The target is the endoribonuclease YbeY from Spirochaetota.

Target sequence: MKTEYMIEYDDKEYKKNIPQKDVVAWVDSVLKKLDKSDYFLSVVFTDNDRIREINKEFRGKNNETDVLSFSQIEGDDFGFENKFLGDVVIAVPYTENQAKELGHDLFTEVKYLILHGILHLLGYDHDENEEGEMSMLEKKIYNELTGDIIE

Starting nanobody, numbered sequentially along the chain: QVQLQESGGGLVQAGESLRLSCAASGGTSSINAYGWFRQAPGKEREFVASIFVKNGATYAMDFVKGRFTISRDNSKNTLYLQMNSLKPEDTAVYYCAAAKRSFLVRYPSLYDYWGQGTQVTVSS

Structure prediction before any mutation:
């Protein structure tokens, strides 16, 4: 059964540079690579103020961030009927600035953040540095799906 | 404005079943998710289950998984919570809620509309 993803834009201008069908295709490829094709998630593209409010309210932090992930799966019971992984929230203006600093286009950076968010939803968020298990997995999967090398 | 009215609560014995209903009226075309929450005395309001309007998918917390089923009858604009194998721990006021957004569905602050609640009491 094909599950429809929840893709939301807080500003219609974000969709111009982050087309919904491209996001869907990327999510499909990531989930397929991770053997999670029957799962779905929510991806929300928002502004810096809104992600700060969400971060403060639900994480107790008051700082800017480019991405937040909110897992809806407790424990490791992926055999249940709960096919909803959770939410990935992305701050578009913050991501635009990062893309410019790194020399990437915006959607390249968005793809990385979506992958990062999905891995976090699956419970891989134990790394505190770039050489940790999650960071290495992110780079490996991204490179395999795009043919690009990320640092 | 969306209005939500719960019904079907009451006193039952442990092990029994109960079905809660929530009638939704008003501008429901703007709603993308519905949820059930509960609040036991002296506790915070707790997420139970939700249903996404767009794809009909459901999500329920582990502590009720297999016992409670959320469903929706689109033709009647009515949300249901079927509660089986009830335990004294399930005693709470149960609230129906509706959200314009379909993200962060387990968090009460993201729901825009709330019912008044219906009491469920499970005696041992």
């Amino acid at each position: 059964m094909k599950t429809e993803y929840m893709i939301e834009y807080d500003d219609k201008e974000y969709k111009k540079n982050i087309p919904q069908k491209d996001v869907v295709a990327w999510v499909d490829s990531v989930l397929k690579k991770l053997d999670k094709s029957d799962y779905f998630l929510s991806v929300v593209f928002t502004d810096n103020d809104r992600i700060r409010e969400i971060n403060k309210e639900f994480r107790g932090k008051n700082n800017e961030t480019d991405v937040l992930s909110f897992s809806q799966i407790e424990g490791d019971d992926f055999g249940f009927e709960n096919k909803f992984l959770g939410d990935v929230v992305i701050a578009v203006p913050y991501t635009e600035n990062q893309a410019k600093e790194l020399g990437h286009d915006l959607f390249t950076e968005v793809k990385y953040l979506i992958l990062h968010g999905i891995l976090h939803l699956l419970g891989y968020d134990h790394d505190e540095n770039e050489e940790g298990e999650m960071s290495m997995l992110e780079k490996k999967i991204y490179n395999e799906l795009t043919g690009d090398i990320i640092e | 404005q969306v209005q939500l009215q719960e019904s079907g609560g009451g006193l039952v014995q442990a092990g029994e079943s109960l079905r809660l209903s929530c009638a939704a009226s008003g501008g429901t075309s703007s709603i993308n998710a519905y949820g059930w929450f509960r609040q036991a005395p002296g506790k915070e309001r707790e997420f139970v289950a939700s249903i996404f309007v767009k794809n009909g998918a459901t999500y329920a917390m582990d502590f009720v998984k297999g016992r409670f089923t959320i469903s929706r009858d689109n033709s009647k604009n009515t949300l249901y919570l079927q509660m089986n194998s009830l335990k004294p721990e399930d005693t709470a006021v149960y609230y129906c809620a509706a959200a314009k957004r379909s993200f962060l569905v387990r968090y009460p602050s993201l729901y825009d509309y709330w019912g008044q609640g219906t009491q469920v009491t499970v005696s041992s």

Nothing here is measured at the bench: every structure and every effect on binding is a model's prediction.

Is binding lost with Tyr107→Leu in the binder's CDR3? Yes, predicted binding declines. The tyrosine rests against the target's helical Phe58, and with leucine the model cannot settle on a bound arrangement. An aromatic ring may suit that neighbor better than a branched chain does. The starting design remains the reference, the best design so far, on which each trial is built.

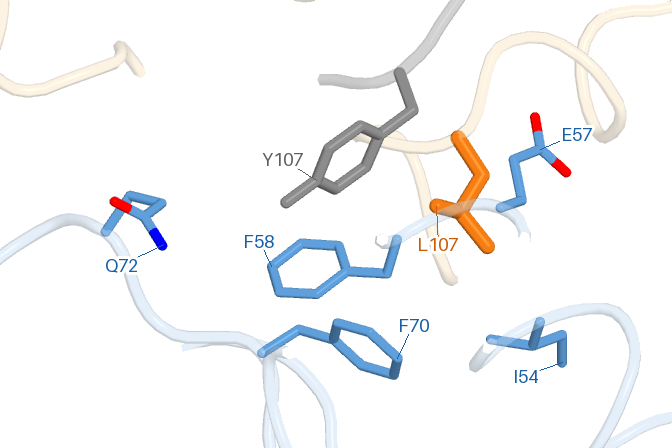
Tyr107→Leu near target Phe58 and Phe70, with the old side chain in gray, the new one in orange and target residues in blue. The close-ups each come from a single predicted structure, whose polar contacts are dashed; a bond that most other predictions lack is treated as absent in the text.

Is Tyr59→Ser, in CDR2, a good or a bad idea for binding? Neither, really: computed binding holds steady, and the reference stays. Tyrosine lies against the target's loop residues Gln72, Asn82 and Phe84 and hydrogen-bonds to both the backbone and side chain of Gln72. Serine keeps only a hydrogen bond to Gln72, and binder Lys54 and Arg106 lose some packing, so the ring seems dispensable in this setting.

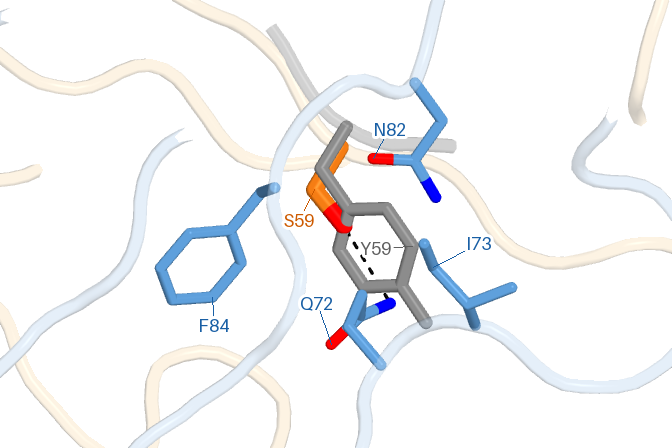
Tyr59→Ser beside target Gln72, Asn82 and Phe84.

Would Arg101→His, in CDR3, make this binder worse or better? Neither, by prediction, so arginine is retained. Its salt bridges to target Glu8 and Asp10 give way to a histidine hydrogen bond with Glu8, while binder Ser102 gains contact with target Met6. These may compensate, or the salt bridges may be worth little, as is common where water competes for the charges.

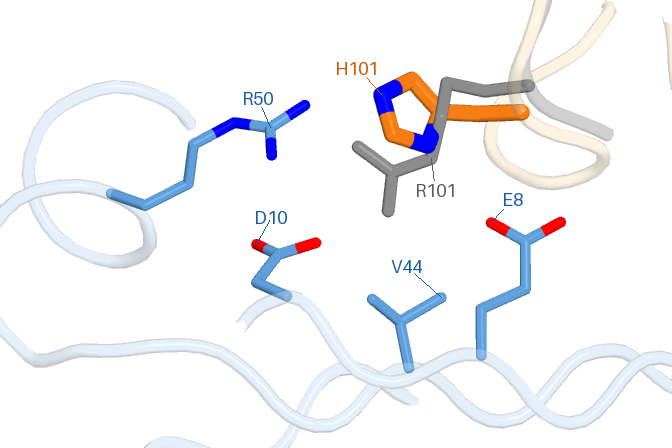
Arg101→His with target Glu8 and Asp10.

Would skipping Lys54→Ala, in CDR2, mean missing a better binder? No, it is expected to bind about the same. Lysine leans on target Glu4, whereas alanine makes no lasting contact, which suggests that this interaction contributes little. The reference is unchanged.

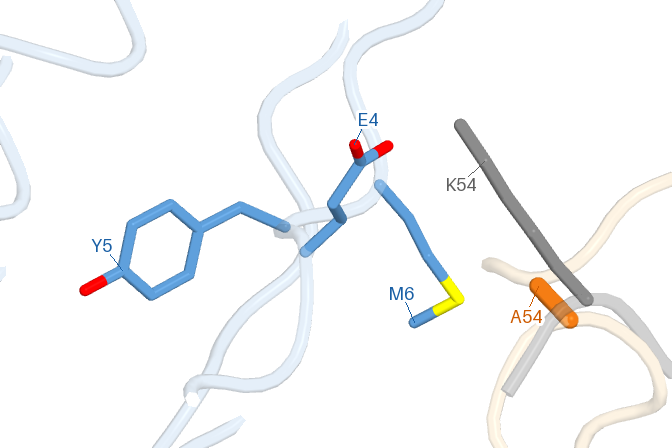
Lys54→Ala next to target Glu4, Tyr5 and Met6.

Does binding suffer with Leu104→Asn, in CDR3? Yes, predicted binding falls sharply. Leucine nestles against target Phe58, Phe70 and Asp87, and its backbone hydrogen-bonds to Asp87. With asparagine, no reliable complex emerges. The two side chains are similar in size, so the likely problem is polarity: an amide gives up water and gets little in return from phenyl rings. Leucine stays.

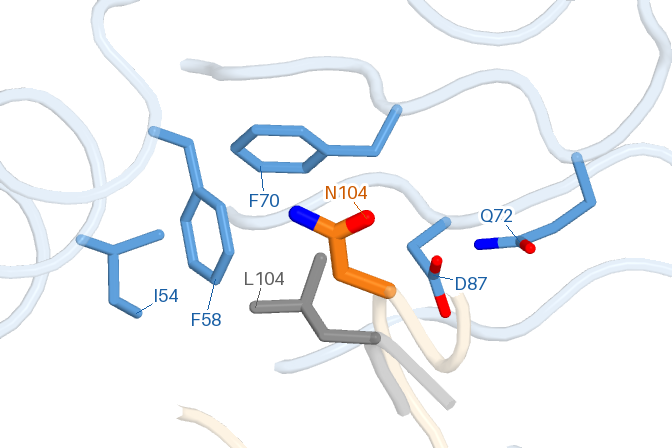
Leu104→Asn among target Phe58, Phe70 and Asp87.

What about Phe103→Leu, next door in CDR3: good idea or bad? Neither, as modelled binding is about level. Phenylalanine touches Val44 on a target strand and Ile54 on a helix. Leucine keeps Val44 and trades Ile54 for Asp87, against which binder Leu104 stops packing. A fairly large aliphatic side chain can apparently stand in for the ring, but it is not carried forward.

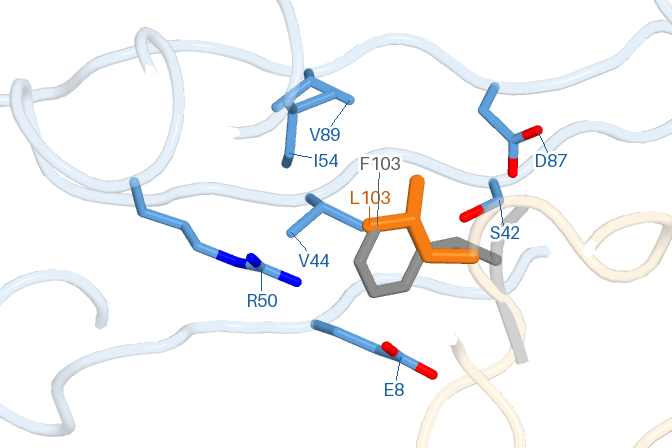
Phe103→Leu with target Val44, Ile54 and Asp87.

Suppose CDR3 carries Ser109→Ala: is binding better or worse? Worse, the model predicts. Serine hydrogen-bonds to Glu57 on the target helix, and without its hydroxyl the binder's placement becomes uncertain. That small polar group may help hold the loop against the helix, and the reference keeps it.

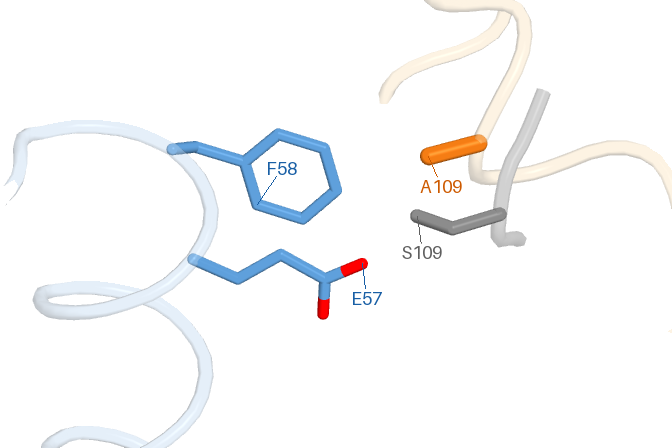
Ser109→Ala near target Glu57 and Phe58.

Would leaving out Leu110→Met, in CDR3, mean missing a better binder? Yes, it is predicted to bind better. Both side chains contact target Phe58, but methionine is longer and more flexible, and its polarizable sulfur may fit the ring more comfortably. Binder Ser102 also picks up target Met6, although that same contact accompanies no gain in the histidine trial. The design with Met110 becomes the reference.

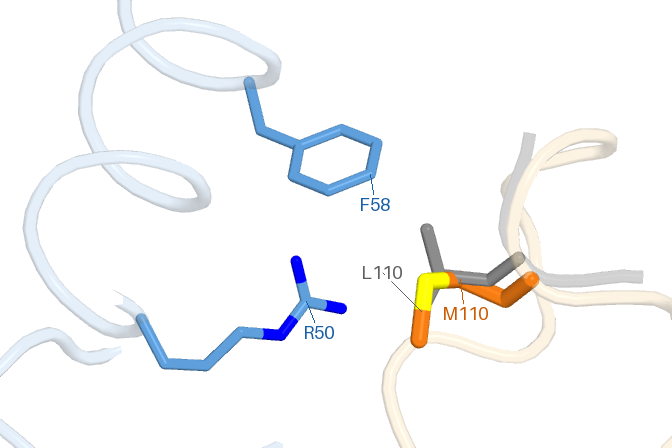
Leu110→Met with target Arg50 and Phe58.

Is binding lost with Phe103→Thr/Leu104→Tyr/Tyr107→Phe, all in CDR3? Yes, the computed loss is large, and the reference stands. The original trio covers target Val44, Ile54, Phe58, Phe70 and Asp87, while the new one yields no trustworthy pose. Threonine offers less nonpolar surface, tyrosine may crowd the space leucine fills, and phenylalanine lacks a hydroxyl, but this trial cannot separate their effects.

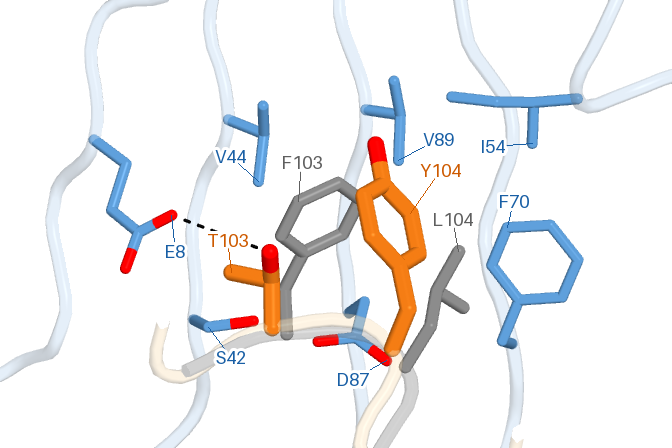
Leu104→Tyr and Phe103→Thr amid target Val44, Ile54, Phe70 and Asp87.

Is Phe103→Val by itself a good or a bad idea? A bad one for predicted binding, which drops. Valine touches target Val44 and Asp87 but misses Ile54, and in CDR2, Lys54 loses its packing with target Glu4 and Met6, as does Asn55 with Met6. Leucine also misses Ile54 and is tolerated, so valine's smaller size or branching near the backbone is the likelier cause. Phenylalanine remains.

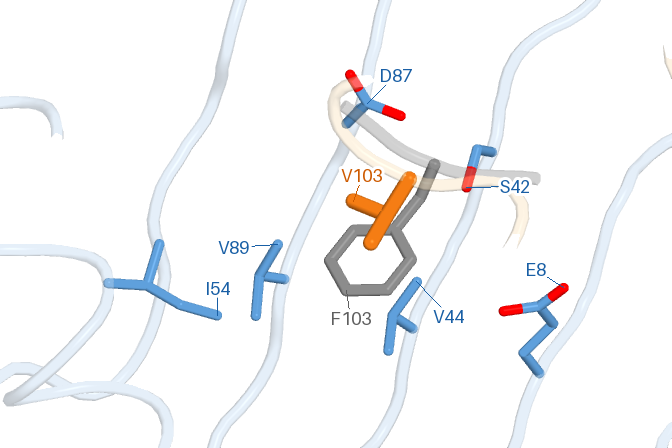
Phe103→Val beside target Val44, Ile54 and Asp87.

Would Asn55→Trp/Ser102→Ile/Phe103→Tyr, spanning CDR2 and CDR3, weaken binding or strengthen it? Neither, according to the model. Tryptophan lies on target Glu4 and Met6 and bonds to the backbone of Tyr5, where asparagine bonds to that of Glu4. Isoleucine gives up serine's hydrogen bonds to target Glu8 and packs with Met6, Glu8 and Ser42. Tyrosine keeps target Val44 and Ile54, adding Asp87 and a hydrogen bond to Arg50. Binder Phe52 and Lys54 lose packing, so gains and losses may cancel. None of these replacements is adopted.

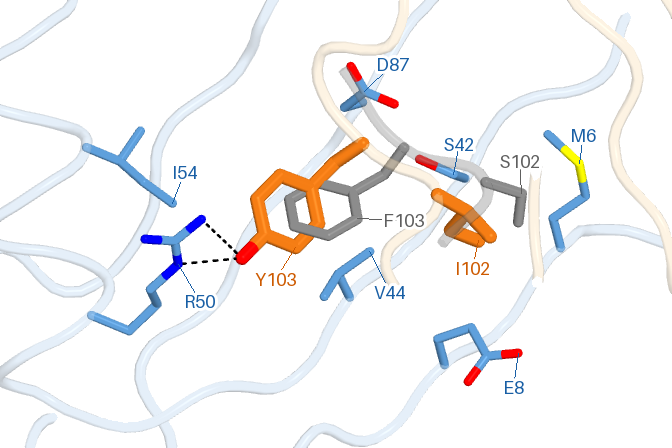
Phe103→Tyr and Ser102→Ile with target Met6, Glu8, Val44 and Arg50.

Would passing over Ala57→Gly, in CDR2, mean missing a better binder? Yes, expected affinity rises. Alanine's methyl group sits on target Phe40, which glycine only grazes. However, binder Asn55 now reaches Phe40, and Lys54 gains a hydrogen bond to the backbone of target Tyr5. Less bulk or a freer backbone may let the neighbors settle more favorably. Gly57 joins Met110 in the reference.

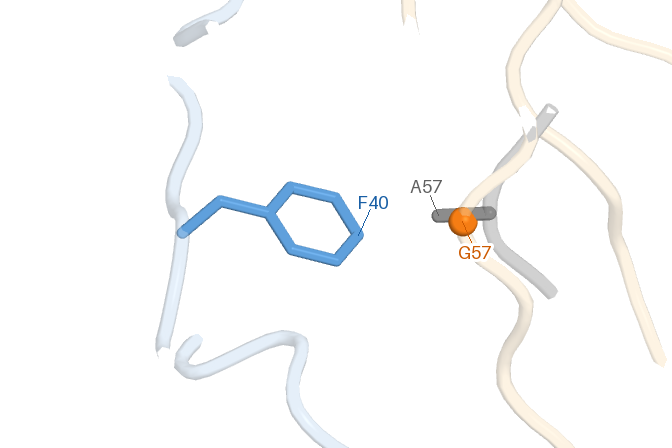
Ala57→Gly next to target Phe40.

Does binding decline with Tyr107→Arg, in CDR3? Yes, it is predicted to weaken, so tyrosine stays. Arginine still lies against target Phe58, but binder Lys54 loses its bond to target Tyr5, and Leu104 its packing with target Asp87. A cation can pair well with an aromatic ring, yet this result and the one with leucine both suggest that tyrosine's broad ring fits better here.

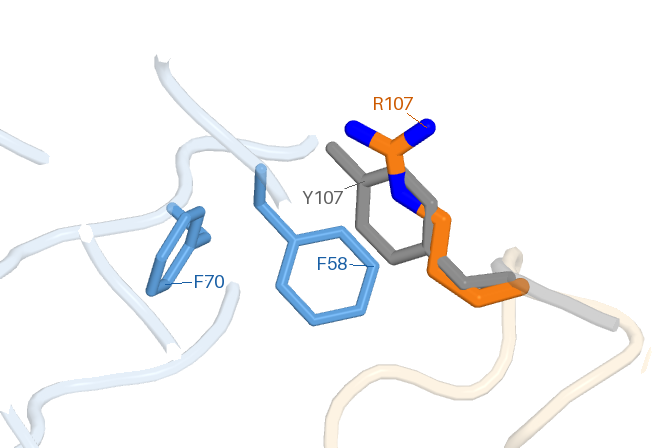
Tyr107→Arg with target Phe58 and Phe70.

Ala33→Val/Ala99→Lys/Phe103→Tyr, across CDR1 and CDR3: good idea or bad for binding? Good, as computed affinity rises, and all three enter the reference. Positions 33 and 99 make no sustained target contact before or after. Tyrosine touches target Val44, Ile54, Asp87 and Val89, just as phenylalanine does by this stage.

Elsewhere, binder Leu104 shifts its packing from target Asp87 to Ile54, Arg106 gains a hydrogen bond to target Gln72, and Lys54 loses its bond to target Tyr5. CDR3 may be seated a little differently, but the contacts do not clearly explain the gain, and no single replacement can take the credit.

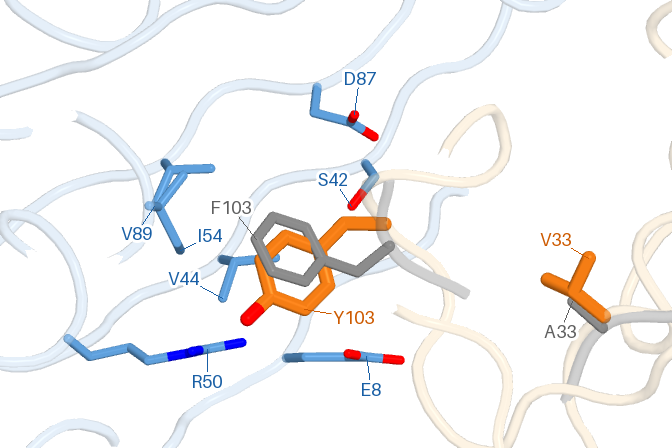
Phe103→Tyr and Ala33→Val, shown with target Val44, Ile54, Asp87 and Val89.

Would Phe52→Leu/Tyr59→Thr/Tyr107→Ser, in CDR2 and CDR3, make the binder better or worse? Far worse in the prediction, with no dependable binding position. The three rings otherwise cover much of the site: Phe52 meets target Met6, Phe40 and Phe84, Tyr59 meets Gln72, Asn82 and Phe84, and Tyr107 meets Phe58 and Phe70. Shrinking them together probably removes too much packing, though each one's share is unknown. The reference holds.

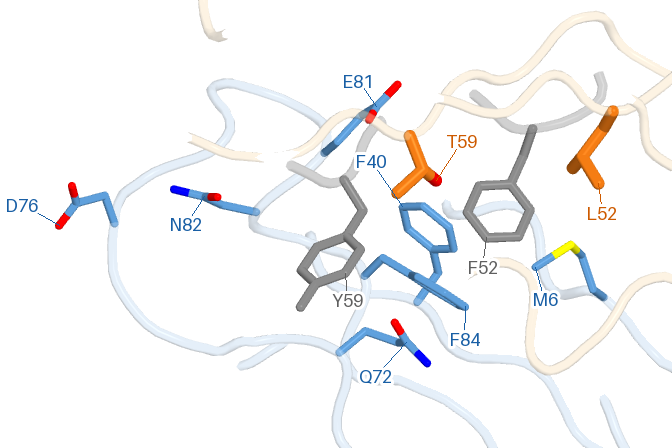
Tyr59→Thr and Phe52→Leu near target Met6, Phe40, Gln72 and Phe84.

Would dropping Tyr59→Gly/Ser102→Arg/Tyr103→Asn, again in CDR2 and CDR3, mean missing a better binder? No, modelled binding is much weaker, and the binder cannot be placed with confidence. Glycine removes the side chain that meets target Gln72, Asn82 and Phe84. Arginine may be too bulky where serine bonds to target Glu8, and asparagine is probably a poor match for the target's nonpolar Val44, Ile54 and Val89. Any of these could contribute, and none is kept.

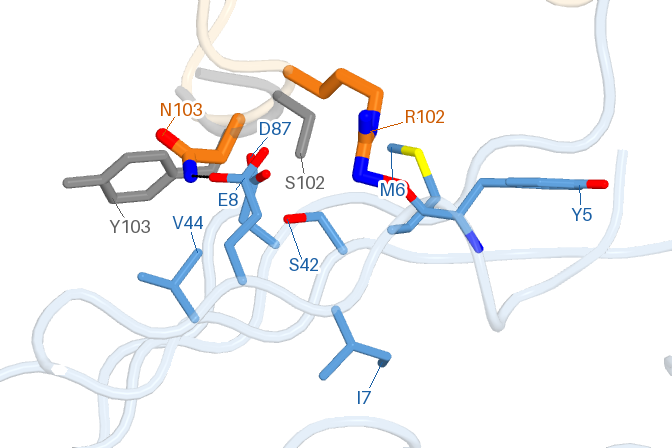
Tyr103→Asn and Ser102→Arg with target Met6, Glu8, Val44 and Asp87.

The best design overall carries Ala33→Val/Ala57→Gly/Ala99→Lys/Phe103→Tyr/Leu110→Met. It is predicted to bind far better than the starting nanobody, and its interface is modelled with confidence.

Final sequence: QVQLQESGGGLVQAGESLRLSCAASGGTSSINVYGWFRQAPGKEREFVASIFVKNGGTYAMDFVKGRFTISRDNSKNTLYLQMNSLKPEDTAVYYCAAKKRSYLVRYPSMYDYWGQGTQVTVSS

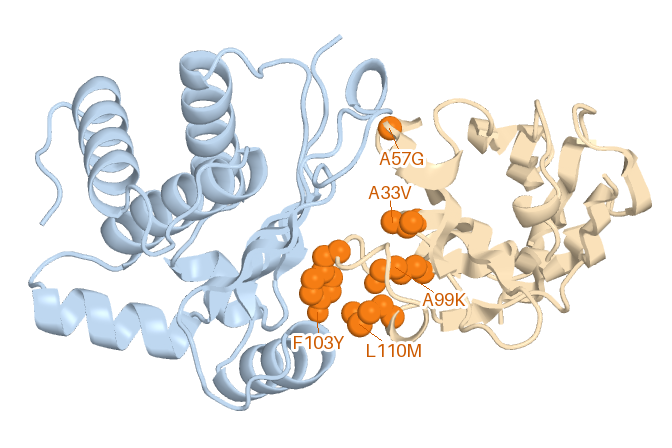
The whole final complex, with the target in pale blue, the binder in pale orange and the side chains that differ from the start as orange spheres.

The predictions favor a binder whose CDR3 covers the target's nonpolar Val44, Ile54, Phe58, Phe70 and Val89. That means a sizeable, mostly hydrophobic side chain at 103 (tyrosine, phenylalanine or leucine), leucine at 104, tyrosine at 107 and methionine at 110, with serine at 109 to hydrogen-bond to target Glu57. In CDR2 they favor glycine at 57, while Phe52, never replaced alone, covers target Met6, Phe40 and Phe84. Binder Val33 and Lys99 are supported only as a set with Tyr103, and positions 54, 59 and 101 each tolerate the one replacement tried there alone.

The predictions argue against a polar amide at 104, a side chain as short as valine at 103, leucine or arginine at 107, losing the hydroxyl at 109, and stripping several aromatic contacts at once.